Q: The target is an SMI1/KNR4 family protein from an unclassified Exiguobacterium, possibly a single domain of it, and the binder is a nanobody.

Target: MEVEQIVKATKEIYGETSNIYVGYGRTKLVSFSYGDPLTEEEIERFEEKTKWVVPAAFRNFLRLHNGAVLFDDPEYGGGPEILSLDNIVLMNQFYKLGLRSWYPIVDLHVSVILIDSERVKAGRDDYLIWMWKTGAIEDAQYLNVEFTVWLDRFIVTHGEDFWLW

Starting nanobody: QVQLAETGGGLVQPGGARTLSCAASESLFSIDVMGWYRQAPGKPRELVAEINTDGDTLYGDSLKGRFTISRDNAANTVNLQMNNLAPEDTALYYCNAKRLRGLDRADYWGQGTQVTVSS

Where do they meet?

A: The site includes the target's helical Leu90, Phe94 and Tyr95, and loops around Tyr76, His109 and Thr134. The nanobody reaches it with its CDR loops and part of its framework. Numbering is sequential along each chain. All structures and outcomes here come from prediction, with nothing measured in an experiment.

Q: The first step is Asp107Ala in the binder's CDR3. What does the aspartate touch, and what happens without it?

A: It rests against the target's His109 and hydrogen-bonds to it. The variant ranks higher and becomes the parent sequence, the design that the next replacement is built on and compared with. Ala107 still touches His109, while binder Arg45 gains contact with target Gly78 and a hydrogen bond to the Gly79 backbone. A small side chain may let the surfaces settle closer.

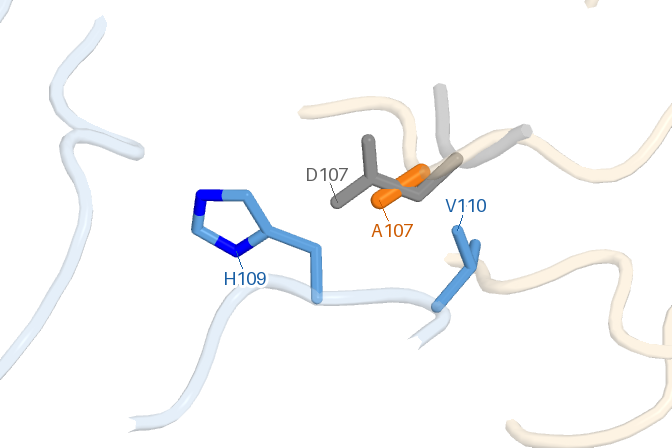
Asp107Ala beside target His109 and Val110, with the old side chain gray, the new one orange and target residues blue. Dashes in these pictures mark polar contacts in a single prediction; some don't hold up in repeat predictions, and the text doesn't count them.

Q: What about Tyr59Arg + Leu100Lys + Arg101Gly?

A: Tyr59, in CDR2, grazes target Leu90. In CDR3, Leu100 lies against target Tyr95, Val110, Lys133 and Thr134, with a backbone hydrogen bond to Thr134, which Arg101 also touches. Computed binding goes down sharply, and the parent sequence stays. The nanobody cannot be placed reliably, and no single replacement can be blamed.

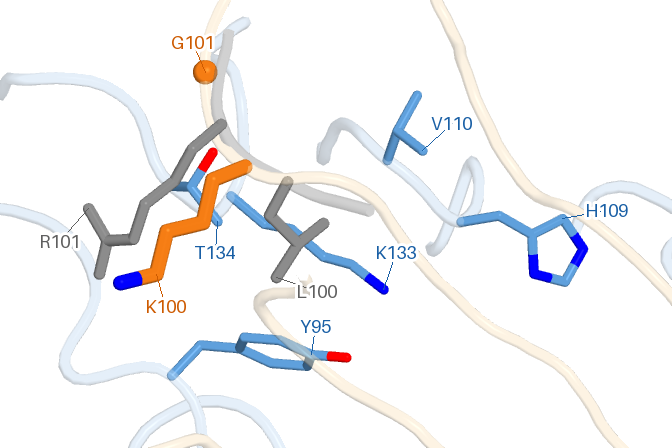
Leu100Lys + Arg101Gly with target Tyr95, His109, Val110, Lys133 and Thr134.

Q: And Gly55Asp, in CDR2?

A: Gly55 has no consistent contact with the target. The design ranks higher, so the replacement is kept. Asp55 has none either, which leaves the gain unexplained.

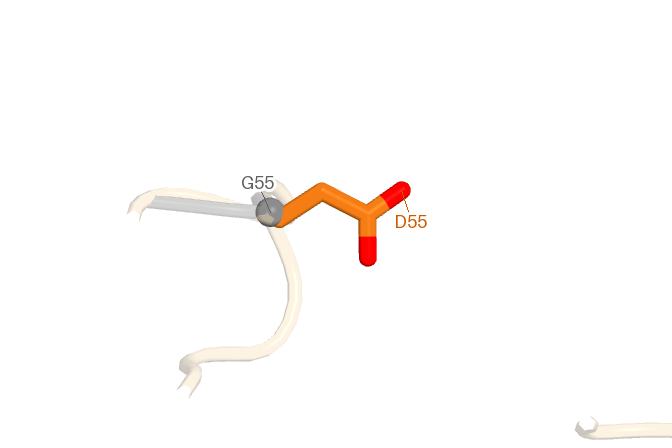
Gly55Asp, with no target residue near enough to draw.

Q: How does Val33Pro fare in CDR1?

A: Val33 sits against the target's Phe94 and Tyr95. Proline ranks lower and is dropped. It touches the same rings, so the contacts offer no explanation, though its rigid backbone may suit the loop less well.

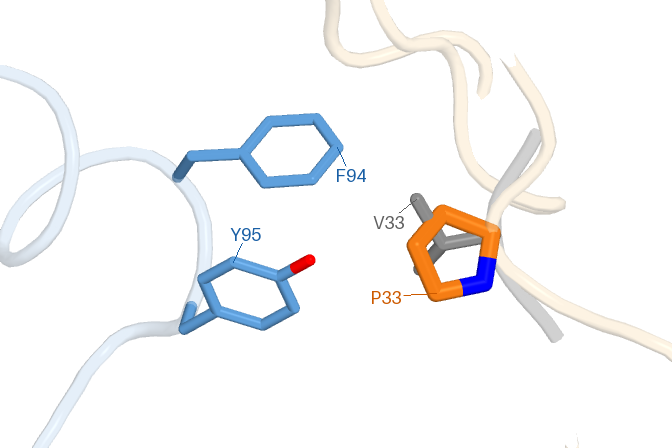
Val33Pro beside target Phe94 and Tyr95.

Q: What comes of Tyr59Trp + Arg99Leu + Leu100Asn?

A: Tyr59 brushes target Leu90, CDR3's Arg99 brushes Val110, and Leu100 nestles among Val110, Lys133 and Thr134. The combination ranks far lower and is discarded. The nanobody shifts: Trp59 has no stable contact, Leu99 skims Thr134, and Asn100 touches Thr134 and hydrogen-bonds to its backbone. Binder Asp32 also reaches Thr134, but Pro44 leaves target Tyr34 and Arg105 leaves Val110. Lost nonpolar contact around Val110 may contribute, though the replacements are not separated.

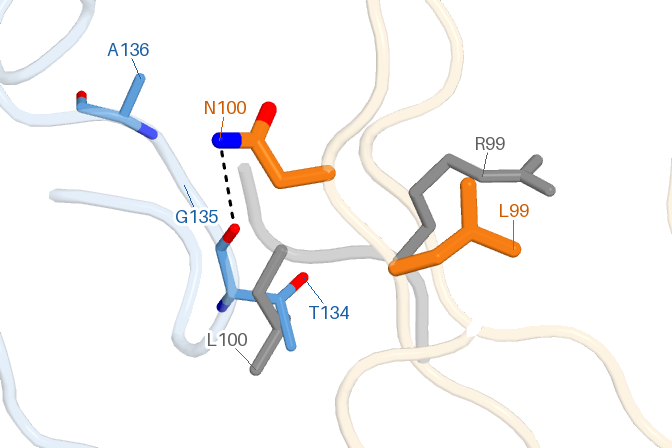
Arg99Leu + Leu100Asn near target Thr134, Gly135 and Ala136, with the old binder overlaid on the new pose.

Q: What does Lys98Tyr do in CDR3?

A: Lys98 touches target His109 and lies near another positive charge, the target's Lys133. Computed binding goes up, and this becomes the parent sequence. Tyr98 both leans on His109 and hydrogen-bonds to it, while binder Ala107 loses its close contact there. The neutral ring probably helps by removing repulsion and giving the histidine a polar partner.

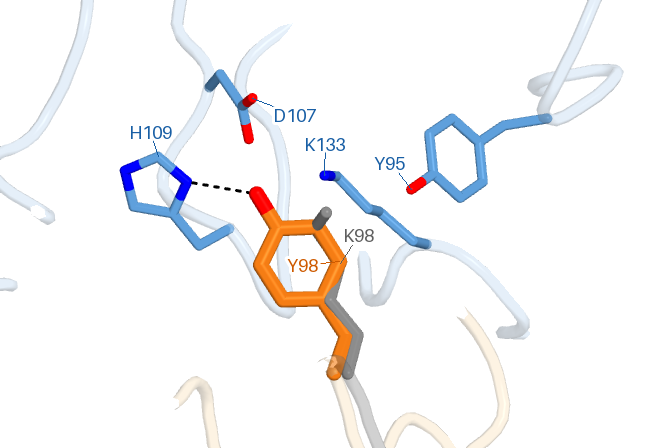
Lys98Tyr with target Tyr95, Asp107, His109 and Lys133.

Q: And Ala107Val in the binder?

A: Ala107 now only skims target His109 and Val110. Valine ranks far lower, so alanine stays. No dependable binding arrangement emerges. Since alanine has outranked both aspartate and valine, there may be room for only a very small side chain.

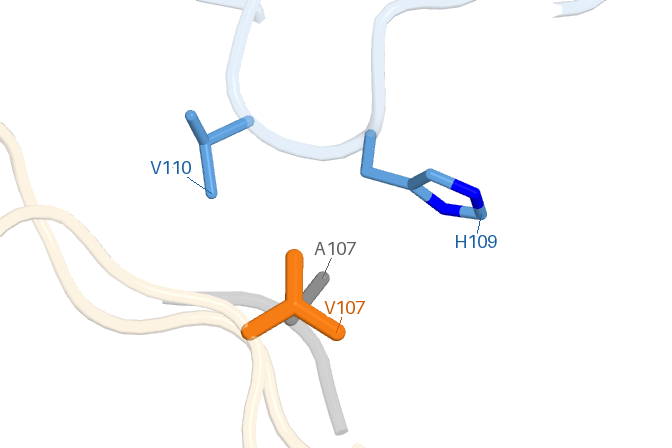
Ala107Val beside target His109 and Val110.

Q: What happens with Tyr59Lys by itself?

A: Tyr59 still makes just glancing contact with target Leu90. Computed binding falls steeply, and the replacement is dropped. The nanobody's position becomes uncertain, which so faint a contact does not explain. Perhaps this residue supports the binder's own structure near CDR2.

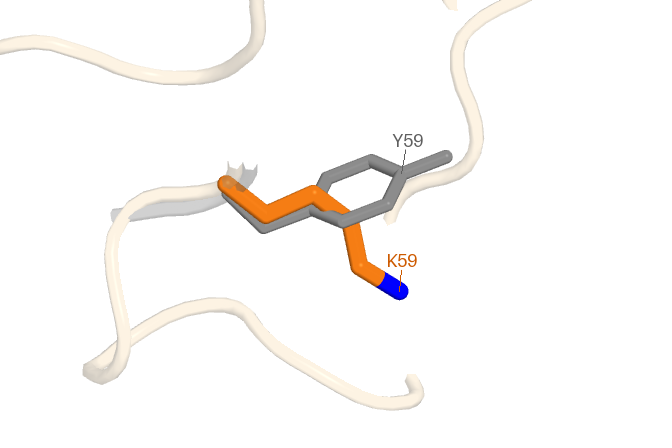
Tyr59Lys overlaid on the earlier design's pose, with no target residue close enough to show.

Q: And Leu100Tyr alone?

A: Leu100 fits against target Val110, Lys133 and Thr134, with its backbone hydrogen bond to Thr134. The variant ranks far lower and is set aside. It has no trustworthy pose to inspect, but tyrosine's longer, flat, hydroxyl-tipped side chain may not fit a spot that suits leucine.

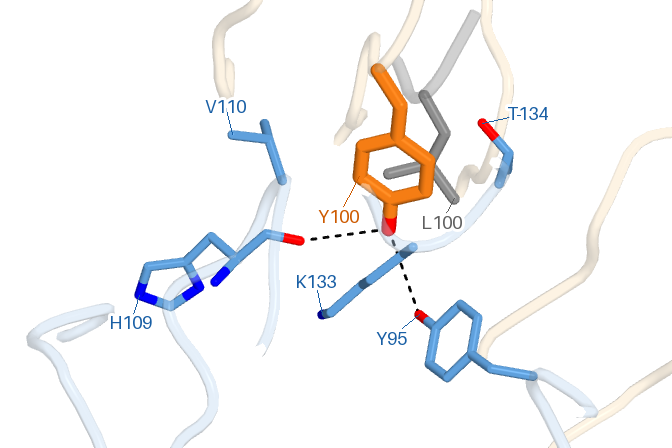
Leu100Tyr among target Tyr95, His109, Val110, Lys133 and Thr134.

Q: How about Asp56Glu + Tyr59Val + Leu103Arg?

A: In CDR2, Asp56 lightly touches target Phe94 and Lys96, and Tyr59 grazes Leu90. CDR3's Leu103 has no regular partner. Together the replacements rank higher, and all enter the parent sequence. Glu56 forms a salt bridge with Lys96, Val59 still grazes Leu90, and Arg103 finds no lasting contact. Glutamate's extra methylene plausibly brings its charge within reach of the lysine, but this step cannot assign the credit.

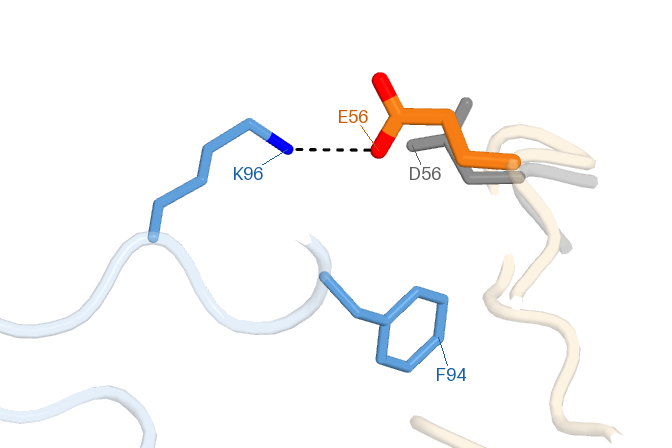
Asp56Glu with target Phe94 and Lys96.

Q: What is the effect of Arg105Trp in CDR3?

A: Arg105 lies along the target's Val110 and Trp132. Computed binding goes far down, so arginine is retained. The complex is no longer predicted with confidence. Arginine's flexible chain may follow this nonpolar surface in a way a rigid indole cannot.

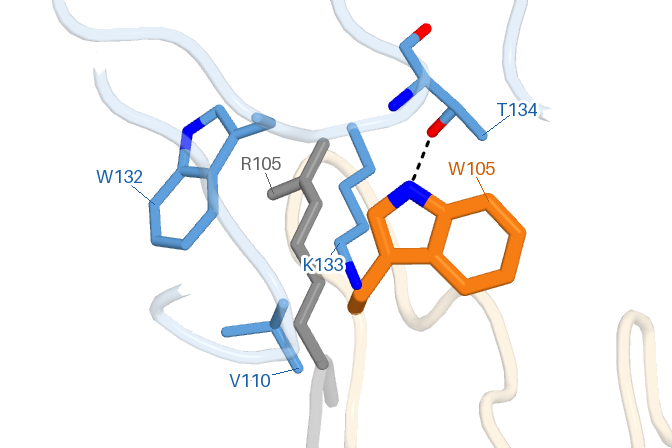
Arg105Trp near target Val110, Trp132, Lys133 and Thr134.

Q: And Glu50Arg, in CDR2?

A: Glu50 rests on target Phe94 and hydrogen-bonds to Tyr95. This design ranks far below the parent sequence and is not kept. No reliable placement is found. Arginine is longer, oppositely charged and unable to accept a hydrogen bond with its side chain, so it probably disrupts the pairing with Tyr95.

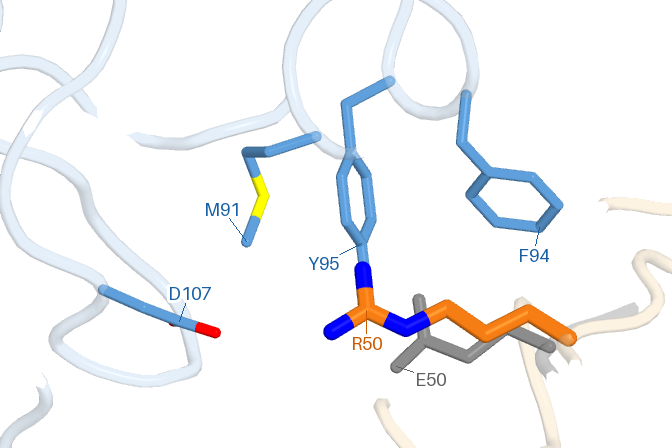
Glu50Arg with target Met91, Phe94, Tyr95 and Asp107.

Q: Where does Ala106Asp rank?

A: Ala106, in CDR3, only just reaches target Val110. The variant ranks far lower, leaving the parent sequence unchanged. Asp106 has no persistent contact, and binder Arg101 loses touch with target Thr134. Those changes hardly account for so large a drop, although the new charge might disturb the loop's shape.

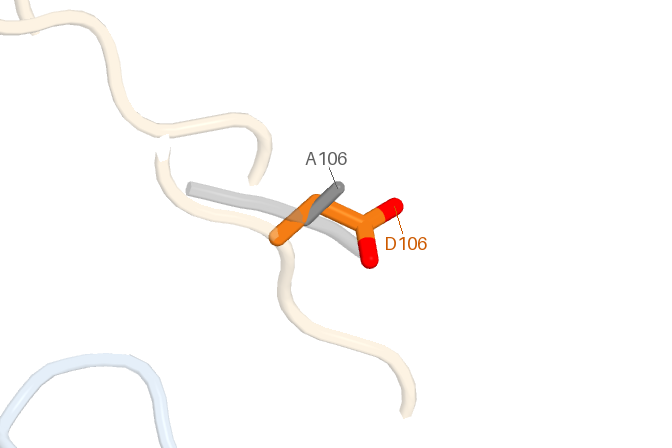
Ala106Asp, with the old binder overlaid on the new pose and no target residue near enough to draw.

Q: What about Ile51Trp in CDR2?

A: Ile51 brushes target Phe94. Computed binding goes down, and isoleucine stays. Trp51 also merely brushes Phe94, while binder Gln111 gains a hydrogen bond to target Glu75. The contacts do not explain the loss; the bulky ring may strain the nanobody's own packing.

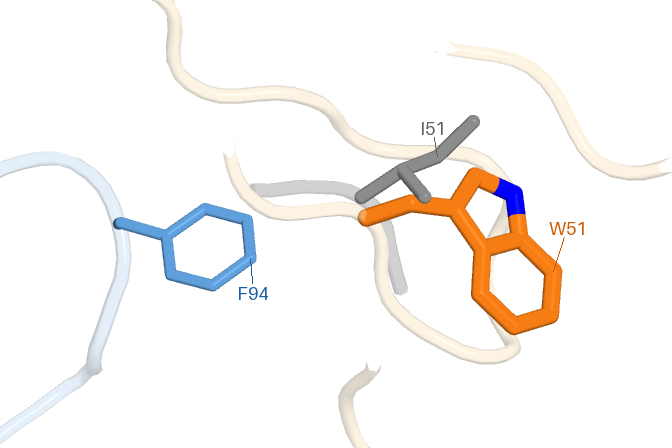
Ile51Trp beside target Phe94.

Q: And Glu50Asp?

A: Glu50 still touches target Phe94 and hydrogen-bonds to Tyr95. Aspartate ranks lower and is not adopted. It keeps the Phe94 contact but loses the hydrogen bond. Taken with the arginine result, this suggests that both the carboxylate and its reach matter.

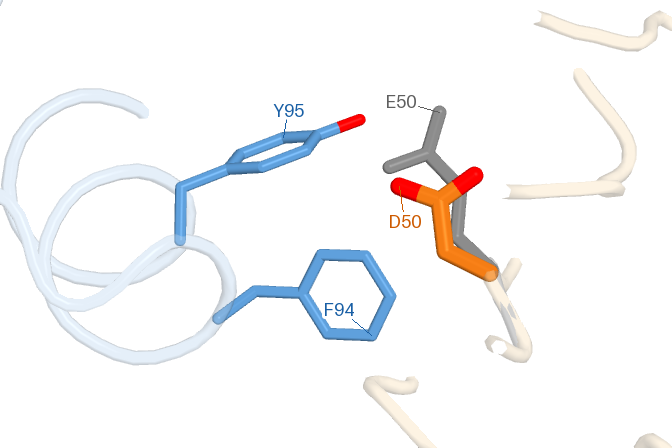
Glu50Asp beside target Phe94 and Tyr95.

Q: Which design ranks highest overall?

A: The one carrying Gly55Asp + Asp56Glu + Tyr59Val + Lys98Tyr + Leu103Arg + Asp107Ala. It ranks far higher than the start, and its interface is confidently predicted.

Final nanobody: QVQLAETGGGLVQPGGARTLSCAASESLFSIDVMGWYRQAPGKPRELVAEINTDDETLVGDSLKGRFTISRDNAANTVNLQMNNLAPEDTALYYCNAYRLRGRDRAAYWGQGTQVTVSS

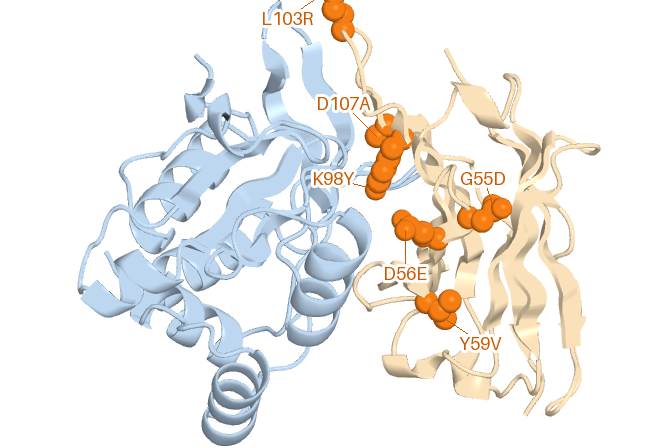
The whole final complex, with the target pale blue, the binder pale orange and side chains that differ from the start as orange spheres.

Q: So what does this target want from a binder?

A: At the target's Phe94 and Tyr95, the predictions favor binder Val33 for nonpolar contact and Glu50 for a carboxylate long enough to reach the tyrosine. Binder Asn52 and Leu58 also cover Phe94, and Glu56 pairs with target Lys96, though its benefit is not isolated. Near target His109, they favor a neutral, hydrogen-bonding Tyr98 and a small Ala107. Around target Val110, Trp132 and Thr134, they favor aliphatic Leu100 and long, flexible Arg105. The framework's Pro44, Arg45, Trp109 and Gln111 extend the modelled interface, with Arg45 forming a salt bridge to target Asp72, but no step varies them.

The predictions argue against bulky aromatics at binder positions 51, 100 and 105, proline at 33, a shortened or reversed charge at 50, lysine at 59, aspartate at 106 and valine at 107. Several of these positions scarcely touch the target, so a faint contact does not mean a residue is free to change.